User: What chemical problem does this site on the fatty acid-binding protein of Lepidoglyphus destructor pose for an antibody?

Reply: It mixes nonpolar and charged surface. Valines on the strands lie among lysines and an aspartate, beside a loop carrying a tyrosine, a glycine and both kinds of charge. A binder has to cover the nonpolar parts while leaving the polar groups with partners or access to water. All structures and binding effects here are computational predictions, with no experimental measurements behind them.

User: Here is the target: MANIAGQYKLDKSENFDQFLDKLGVGFLVKTAAKTVKPTLEVAVDGDTYIFRSLSTFKNTEIKFKLGEEFEEDRADGKRVKTVIVKDGDNKFVQTQYGDKEVKVVREFKGDEVEVTASVDGVTSVRPYKRA

And here is the starting antibody Fv: VH: QVQLQESGPGLVAPSQSLSITCTVSGFSLSEYRVNWVRQPPGKGLEWLGMIRKSGSAYYNSALKSRLSISKDNSKSQVFLKMNSLHTDDTARYYCARKRRPRMDYWGQGTTVTVSS VL: DIVLTQSPASLSASVGETVTITCRASGNLYILLAWYQQKQGKSPQLLVYYPSNLADGVPSRFSGSGSGTQYSLKINSLQPDDFGSYYCQHLSDSSTFGGGTKLEIK

Predicted starting complex, target first:
Amino acid sequence: MANIAGQYKLDKSENFDQFLDKLGVGFLVKTAAKTVKPTLEVAVDGDTYIFRSLSTFKNTEIKFKLGEEFEEDRADGKRVKTVIVKDGDNKFVQTQYGDKEVKVVREFKGDEVEVTASVDGVTSVRPYKRA
Amino acid sequence: QVQLQESGPGLVAPSQSLSITCTVSGFSLSEYRVNWVRQPPGKGLEWLGMIRKSGSAYYNSALKSRLSISKDNSKSQVFLKMNSLHTDDTARYYCARKRRPRMDYWGQGTTVTVSS
Amino acid sequence: DIVLTQSPASLSASVGETVTITCRASGNLYILLAWYQQKQGKSPQLLVYYPSNLADGVPSRFSGSGSGTQYSLKINSLQPDDFGSYYCQHLSDSSTFGGGTKLEIK
């Protein structure tokens, strides 16, 4: 498996406003999320993955094992049950189950991780590049 | 010991309503979702809908206008109601617990026959 | 909504044979798929998910595979207890099932 550990800085953001609107994020949180360029930090410790989103607005962290359900806080203020599975060697597929089903696909392409978030037919694409 | 058990009317006339109760034990309805699935004789499984932990329901779009799913957490019961029955609604009706979005425990099912 | 098409609809096989059942989806499932076994007169039982993980107590002669829109369940060295119906399911809130595959003893 390619080494995915490291830091990735947000490069581009497509359709993120529409994704946040469809998710039902409040105006203040939406405005803050649109103005920052977070860093995605990835660490791997045995069978445990740690994904951090680091920004001047808010830092978040999830720790997970593939295929095992865990709970996390979502940007719309809901606490959701989540499973992350790996599709092939380089795609992490995160599904947040709840009042809305949200899918976040992270495809690691060496120097880049492409993050695709979807809810109710609305898709956002946000590539990050190695810092 | 996780268990689910369906209880329904057996025989129902067309145009009437169907009510089925799923009684659960070994887990809390405040922590797990429960699905309804039916199987017509000799045919495959058809998902009908589910009740979320919050008490909101989500339905098969083709049947949504005729379905109602609710629960009573204190009684450990989930309820399925289907209106305007047709003979095509004859099936075995199952409830199943959803865990890690899979249906890991199923009831034995209850057969409902819709006939004049 | 996602449509799952299973093939074959039925097949006959002898004890000791190896069989493969397929499930084709109308859209990408991102490996969010499970297989269930239903023996005659019994409730369905979870068999395999994501798509290669065995449920507890399932023998290793069962294996699942696939990605995208194409998924398979393989049963090596069929045993008498393996005859019955098999269903694939999309692991989403809408929980779509395939039409089923009936496996009969030859």

With each chain numbered sequentially, and the best design so far serving as the parent, what does heavy-chain P101D do?

Reply: It is predicted to impair binding. In the parent, this CDR-H3 proline rests against target Y97, whereas the aspartate variant has no reliable docked position. Proline offers a nonpolar ring and restrains the backbone, and aspartate does neither, so either loss could matter.

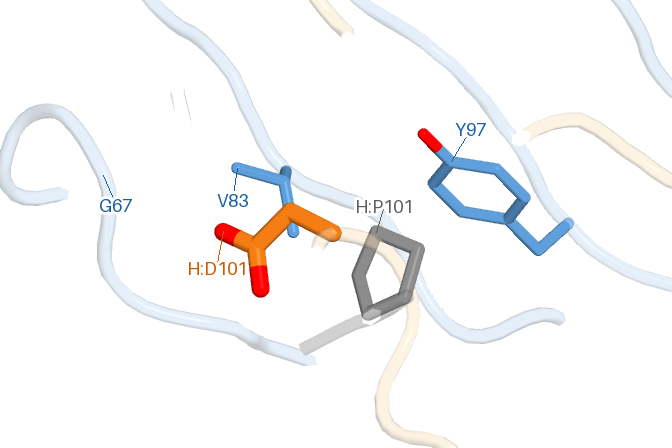
Heavy-chain P101D laid onto the parent's pose near target G67, V83 and Y97, with the old side chain gray, the new one orange and target residues blue. The close-ups each come from a single predicted structure, whose polar contacts are dashed; some don't hold up in repeat predictions, and the text doesn't count them.

User: What about heavy-chain R52N, in CDR-H2?

Reply: Computed binding goes down. Heavy-chain R52 makes a hydrogen bond to the backbone of target G98, and with asparagine the complex cannot be placed with confidence. Asparagine can donate hydrogen bonds too, but it is much shorter and may not reach the loop.

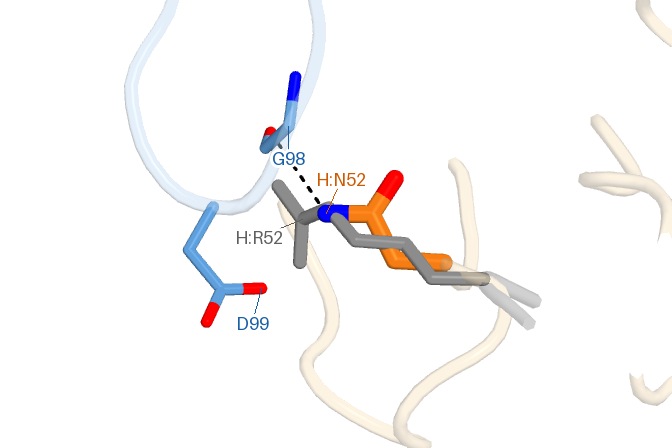
Heavy-chain R52N with target G98 and D99.

User: And histidine at the same position, heavy-chain R52H?

Reply: The predicted effect is negative, and the binding mode is again uncertain. Histidine is shorter than arginine and mostly uncharged. Both replacements suggest that reach, positive charge or both help here, since target G98 has the acidic D99 as its neighbor.

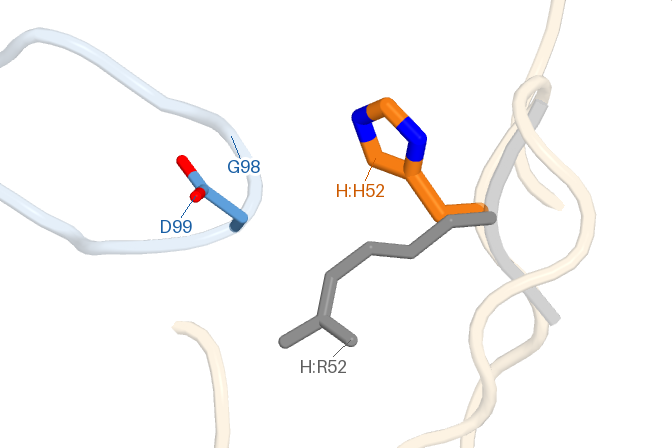
Heavy-chain R52H laid onto the parent's pose, with target G98 and D99.

User: How does light-chain Y30I fare?

Reply: This swap is predicted to be deleterious. The CDR-L1 tyrosine lies across target V93, K103 and V105, and the isoleucine variant yields no dependable pose. A broad ring can cover two valines and the hydrocarbon part of a lysine. Isoleucine is also nonpolar, but probably too compact to span that patch.

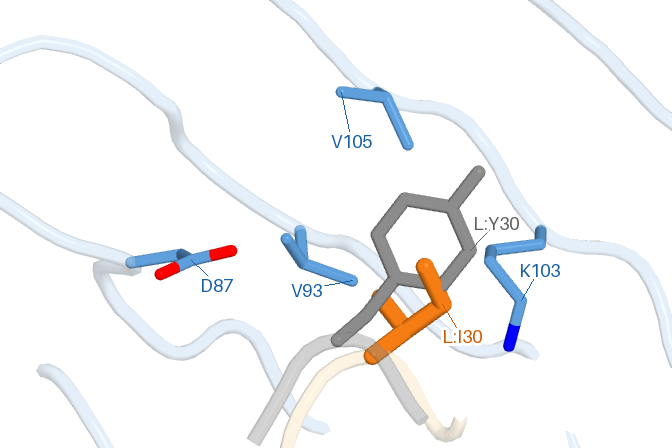
Light-chain Y30I laid onto the parent's pose, with target D87, V93, K103 and V105.

User: What happens with light-chain D93P, in CDR-L3?

Reply: Computed binding falls. Light-chain D93 leans on target Y97 and forms a backbone hydrogen bond with target E101, although the two acids sit close together. Proline removes that like-charge pairing, yet leaves the docking unresolved. It lacks a backbone NH and restricts the loop, which may spoil the hydrogen-bonding geometry.

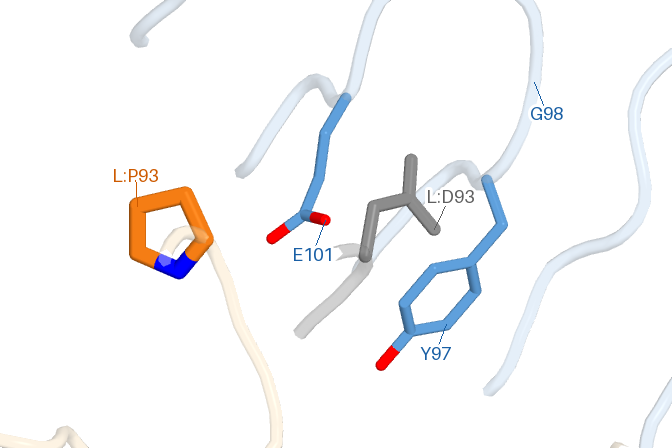
Light-chain D93P laid onto the parent's pose, with target Y97, G98 and E101.

User: What does heavy-chain R100H do?

Reply: It is predicted to improve binding, so this variant becomes the parent. The CDR-H3 arginine sits against target E69, while histidine only grazes E69 and V83. These contacts do not explain the gain, though a compact ring may be easier to accommodate than a long charged chain.

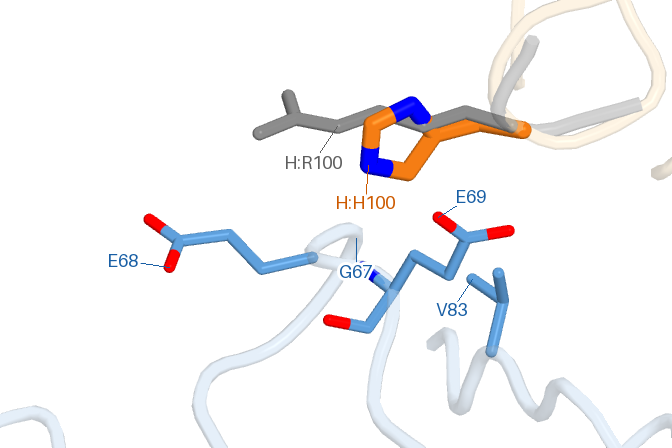
Heavy-chain R100H with target G67, E68, E69 and V83.

User: What about heavy-chain R33G and P101V together with light-chain S92N?

Reply: The predicted effect is strongly negative. In the parent, heavy-chain R33 in CDR-H1 lies against target Y97 and hydrogen-bonds to its backbone. Heavy-chain P101 also contacts Y97, and light-chain S92 brushes Y97 and E101. The variant has no trustworthy pose. All three swaps alter the surroundings of one tyrosine, and glycine removes a side chain outright, but their individual shares cannot be separated.

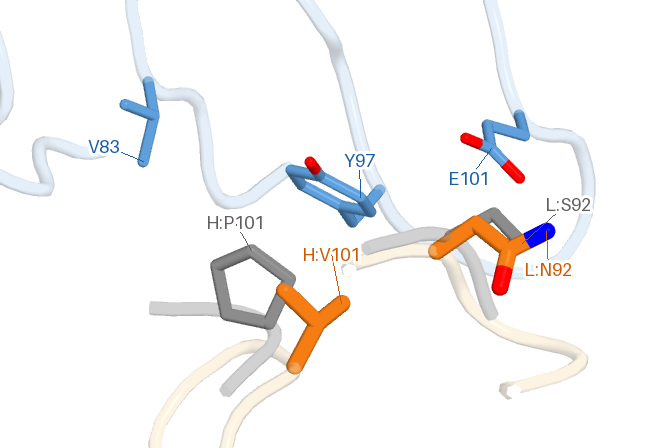
Heavy-chain P101V and light-chain S92N with target V83, Y97 and E101.

User: And light-chain S92R alone?

Reply: Computed binding drops sharply. The CDR-L3 serine makes only glancing contact with target Y97 and E101, and with arginine no clear binding mode emerges. Arginine could in principle pair with E101, but it is far bulkier and target K103 is also nearby. A light contact may still leave little room.

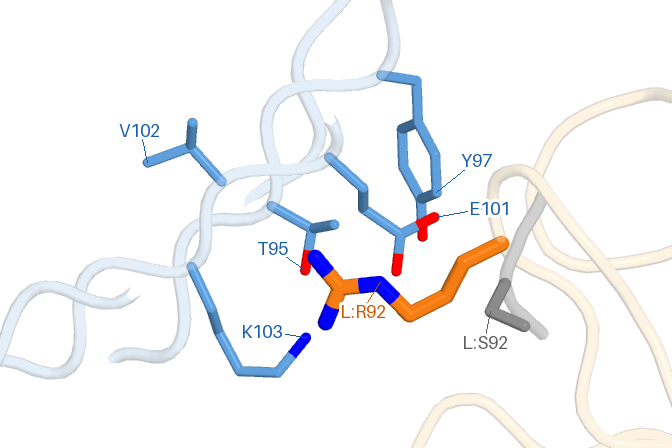
Light-chain S92R laid onto the parent's pose, with target T95, Y97, E101, V102 and K103.

User: How do heavy-chain K53A and A57P fare with light-chain I31V?

Reply: The combination is predicted to be beneficial, and all three swaps carry forward. Heavy-chain K53 in CDR-H2 forms a salt bridge with target E71 but also presses against the like-charged K81. Alanine gives up both and has no stable contact. Heavy-chain position 57 makes no lasting contact as either alanine or proline. In CDR-L1, light-chain I31 touches target V85 and D87, while valine keeps only D87. Relief of the lysine repulsion is plausible, as is a stiffer CDR-H2, but no single swap can be credited.

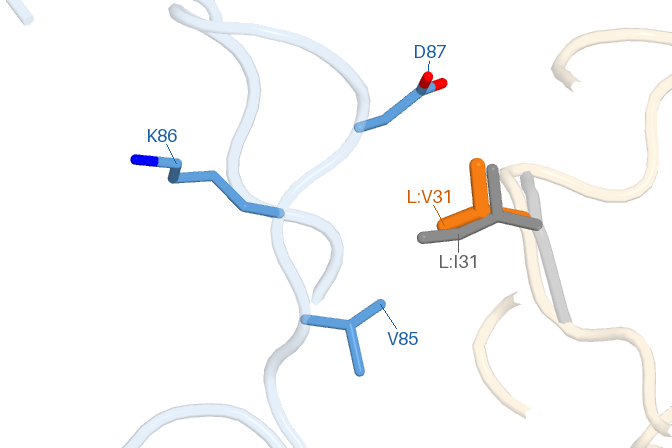
Light-chain I31V with target V85, K86 and D87.

User: What about heavy-chain R102M with light-chain L32E and D93S?

Reply: Together they are predicted to impair binding severely. In the parent, heavy-chain R102 skims target G67, light-chain L32 lightly meets V85, T95 and K103, and light-chain D93 has its backbone hydrogen bond to E101. The variant's placement is uncertain. Putting glutamate beside a valine could be costly, outweighing any relief from removing the acid near E101, although the grouped swaps leave the cause open.

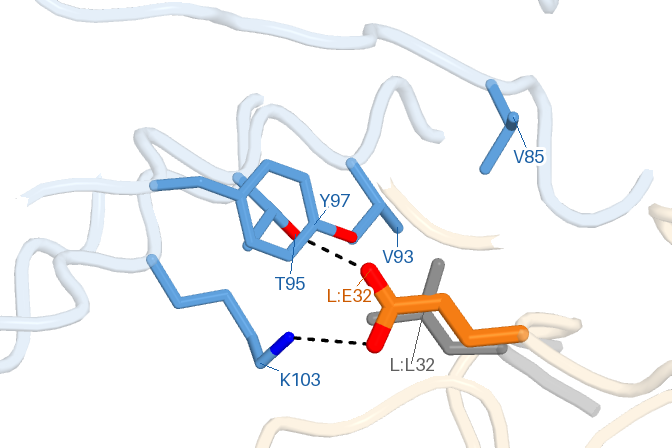
Light-chain L32E with target V85, V93, T95, Y97 and K103.

User: What does heavy-chain P101D do in the current parent?

Reply: It is predicted to be strongly deleterious. The proline still rests on target Y97, and aspartate again leaves the antibody without a well-defined pose. The swaps adopted since the start have not made this position tolerant of the acid.

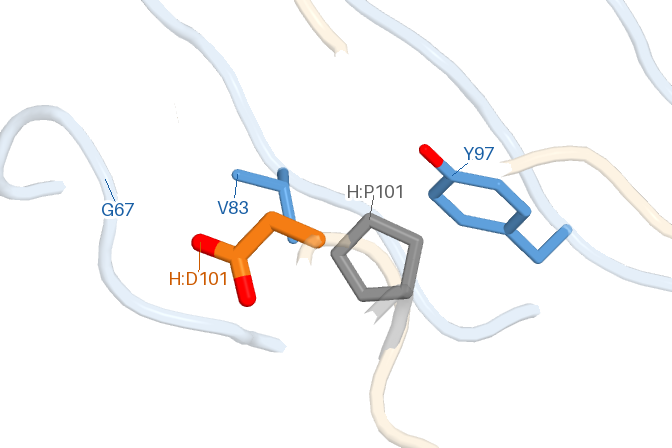
Heavy-chain P101D laid onto the parent's pose, with target G67, V83 and Y97.

User: And heavy-chain R33K?

Reply: Computed binding goes up, making this the new parent. The arginine by now only brushes target Y97 and G98. Lysine hydrogen-bonds to the backbones of G98 and D99 and lies against D99.

The pose also shifts. Heavy-chain R52 gains a hydrogen bond to the D99 backbone and a salt bridge with target D120, and heavy-chain A53 gains a backbone hydrogen bond to D99. Meanwhile, heavy-chain H100 loses its contact with target E69, and heavy-chain P101 leaves Y97. Lysine keeps the charge in a smaller tip, which may let the target loop settle against CDR-H1 and CDR-H2.

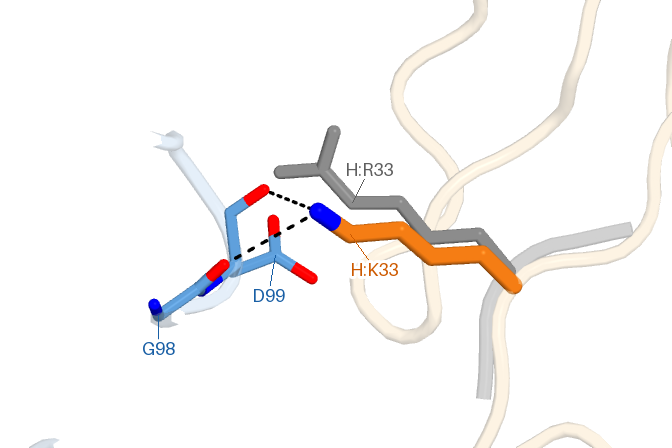
Heavy-chain R33K with target G98 and D99, the old binder laid onto the new pose.

User: What comes of heavy-chain R52A with light-chain V31S and L91W?

Reply: The predicted effect is large and negative, with no convincing pose. In the parent, heavy-chain R52 bonds to the target D99 backbone, lies along D99 and K100, and pairs with D120. Alanine cannot supply that reach or charge. Light-chain V31 contacts target D87, while light-chain L91 just grazes E101, where tryptophan adds considerable bulk. Losing the arginine fits the earlier results at that position, but either light-chain swap could contribute.

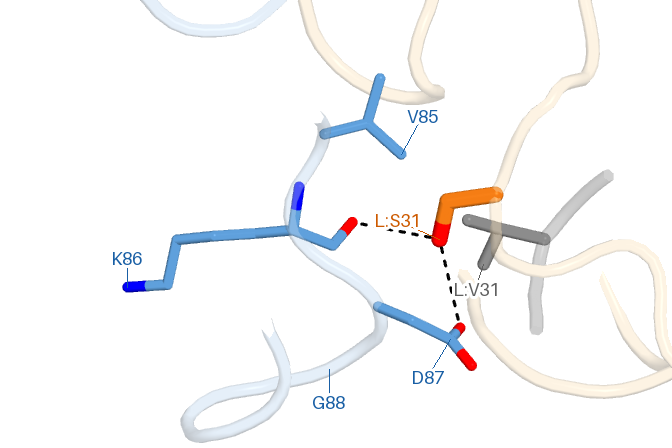
Light-chain V31S with target V85, K86, D87 and G88.

User: How about heavy-chain S54K?

Reply: It is predicted to impair binding. The CDR-H2 serine holds target D99 through both backbone and side-chain hydrogen bonds, whereas lysine makes only faint contact with target R79. The pose moves, and heavy-chain K33 loses its hold on G98 and D99. Heavy-chain H100 picks up target E69 and K81, and heavy-chain P101 returns to Y97, apparently without compensating. A short hydroxyl seems to suit this aspartate better than a long chain of opposite charge.

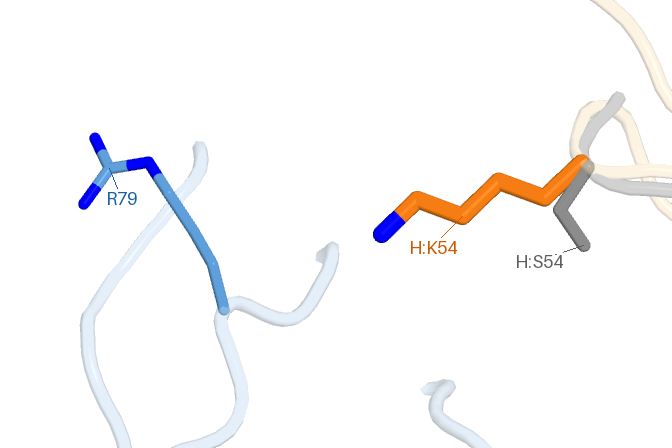
Heavy-chain S54K with target R79, the old binder laid onto the new pose.

User: What does heavy-chain P101D do with K33 in place?

Reply: Computed binding goes down steeply. Neither proline nor aspartate has a persistent target contact here, so the changes appear elsewhere. Heavy-chain H100 loses its hydrogen bond to target Y97, light-chain Y30 loses target K91, and light-chain V31 loses target D87. Since this swap is unfavorable whether or not proline touches Y97, the likely common cause is a change in the shape or charge of CDR-H3.

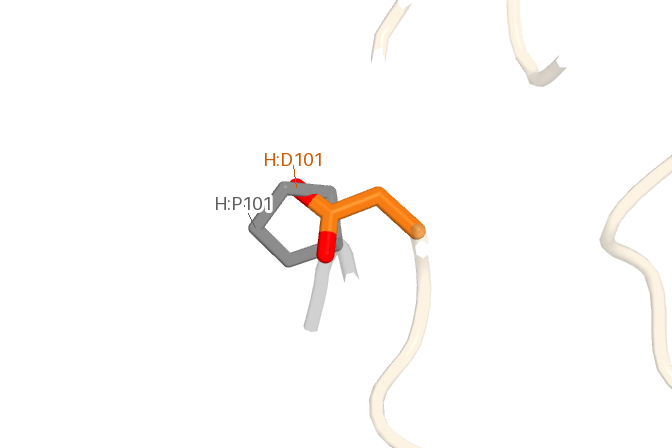
Heavy-chain P101D, with no target residue close enough to be drawn.

User: And light-chain S92Q?

Reply: The predicted effect is negative. Serine only just reaches target E101, while glutamine makes a hydrogen bond to target K103. Heavy-chain K98 gains a salt bridge with E101, and heavy-chain H100 gains contact with target T95 and a hydrogen bond to E101. However, the bonds from heavy-chain A53 to target D99 and from H100 to target Y97 disappear, as does the packing of light-chain L32 on target V93. As with arginine, a larger residue here may disturb the surrounding fit.

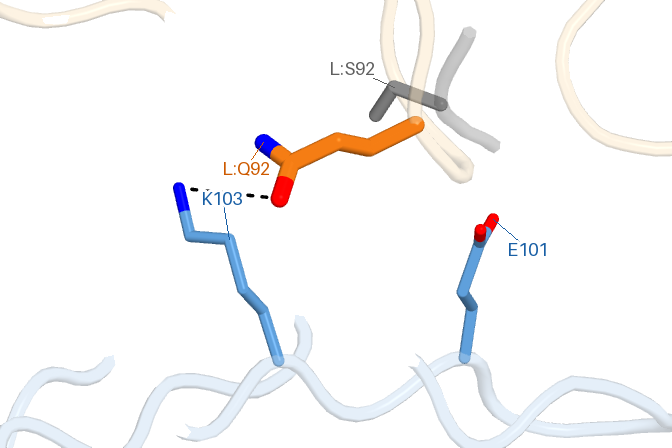
Light-chain S92Q with target E101 and K103.

User: Which design is best overall?

Reply: It is the one carrying heavy-chain R33K, K53A, A57P and R100H with light-chain I31V. Its predicted binding is far better than that of the starting design, and its interface is modelled with confidence.

Its sequences are: VH: QVQLQESGPGLVAPSQSLSITCTVSGFSLSEYKVNWVRQPPGKGLEWLGMIRASGSPYYNSALKSRLSISKDNSKSQVFLKMNSLHTDDTARYYCARKRHPRMDYWGQGTTVTVSS VL: DIVLTQSPASLSASVGETVTITCRASGNLYVLLAWYQQKQGKSPQLLVYYPSNLADGVPSRFSGSGSGTQYSLKINSLQPDDFGSYYCQHLSDSSTFGGGTKLEIK

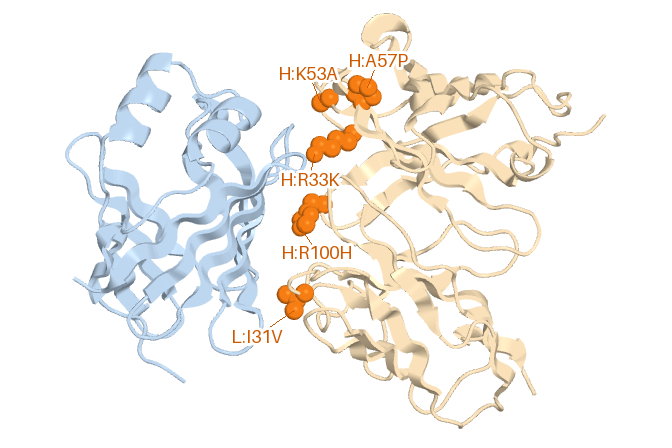
The whole final complex, with the target pale blue, the binder pale orange and the side chains that differ from the start as orange spheres.

User: What does this target want from a binder?

Reply: The predictions favor hydrogen-bond partners around the target loop from Y97 to E101. On the heavy chain, that means lysine at 33 for the G98 and D99 backbones, a long positive arginine at 52 for D99 and D120, and a small serine at 54 for D99, supported by the backbone of residue 53. Heavy-chain H100 packs and bonds with target Y97, and the neighboring proline at 101 is favored even without direct contact.

On the light chain, they favor a broad aromatic at 30 over target K91, V93 and V105, a small residue at 92, and a backbone at 93 that can bond to target E101. Light-chain V31, L32 and Y50 cover more of the strands, though none is tested alone.

The predictions argue against aspartate at heavy-chain 101, shorter residues at heavy-chain 52, lysine at heavy-chain 54, isoleucine at light-chain 30, bulk at light-chain 92 and proline at light-chain 93. They also caution against adding a polar contact at the expense of the existing bonds to target Y97 and D99.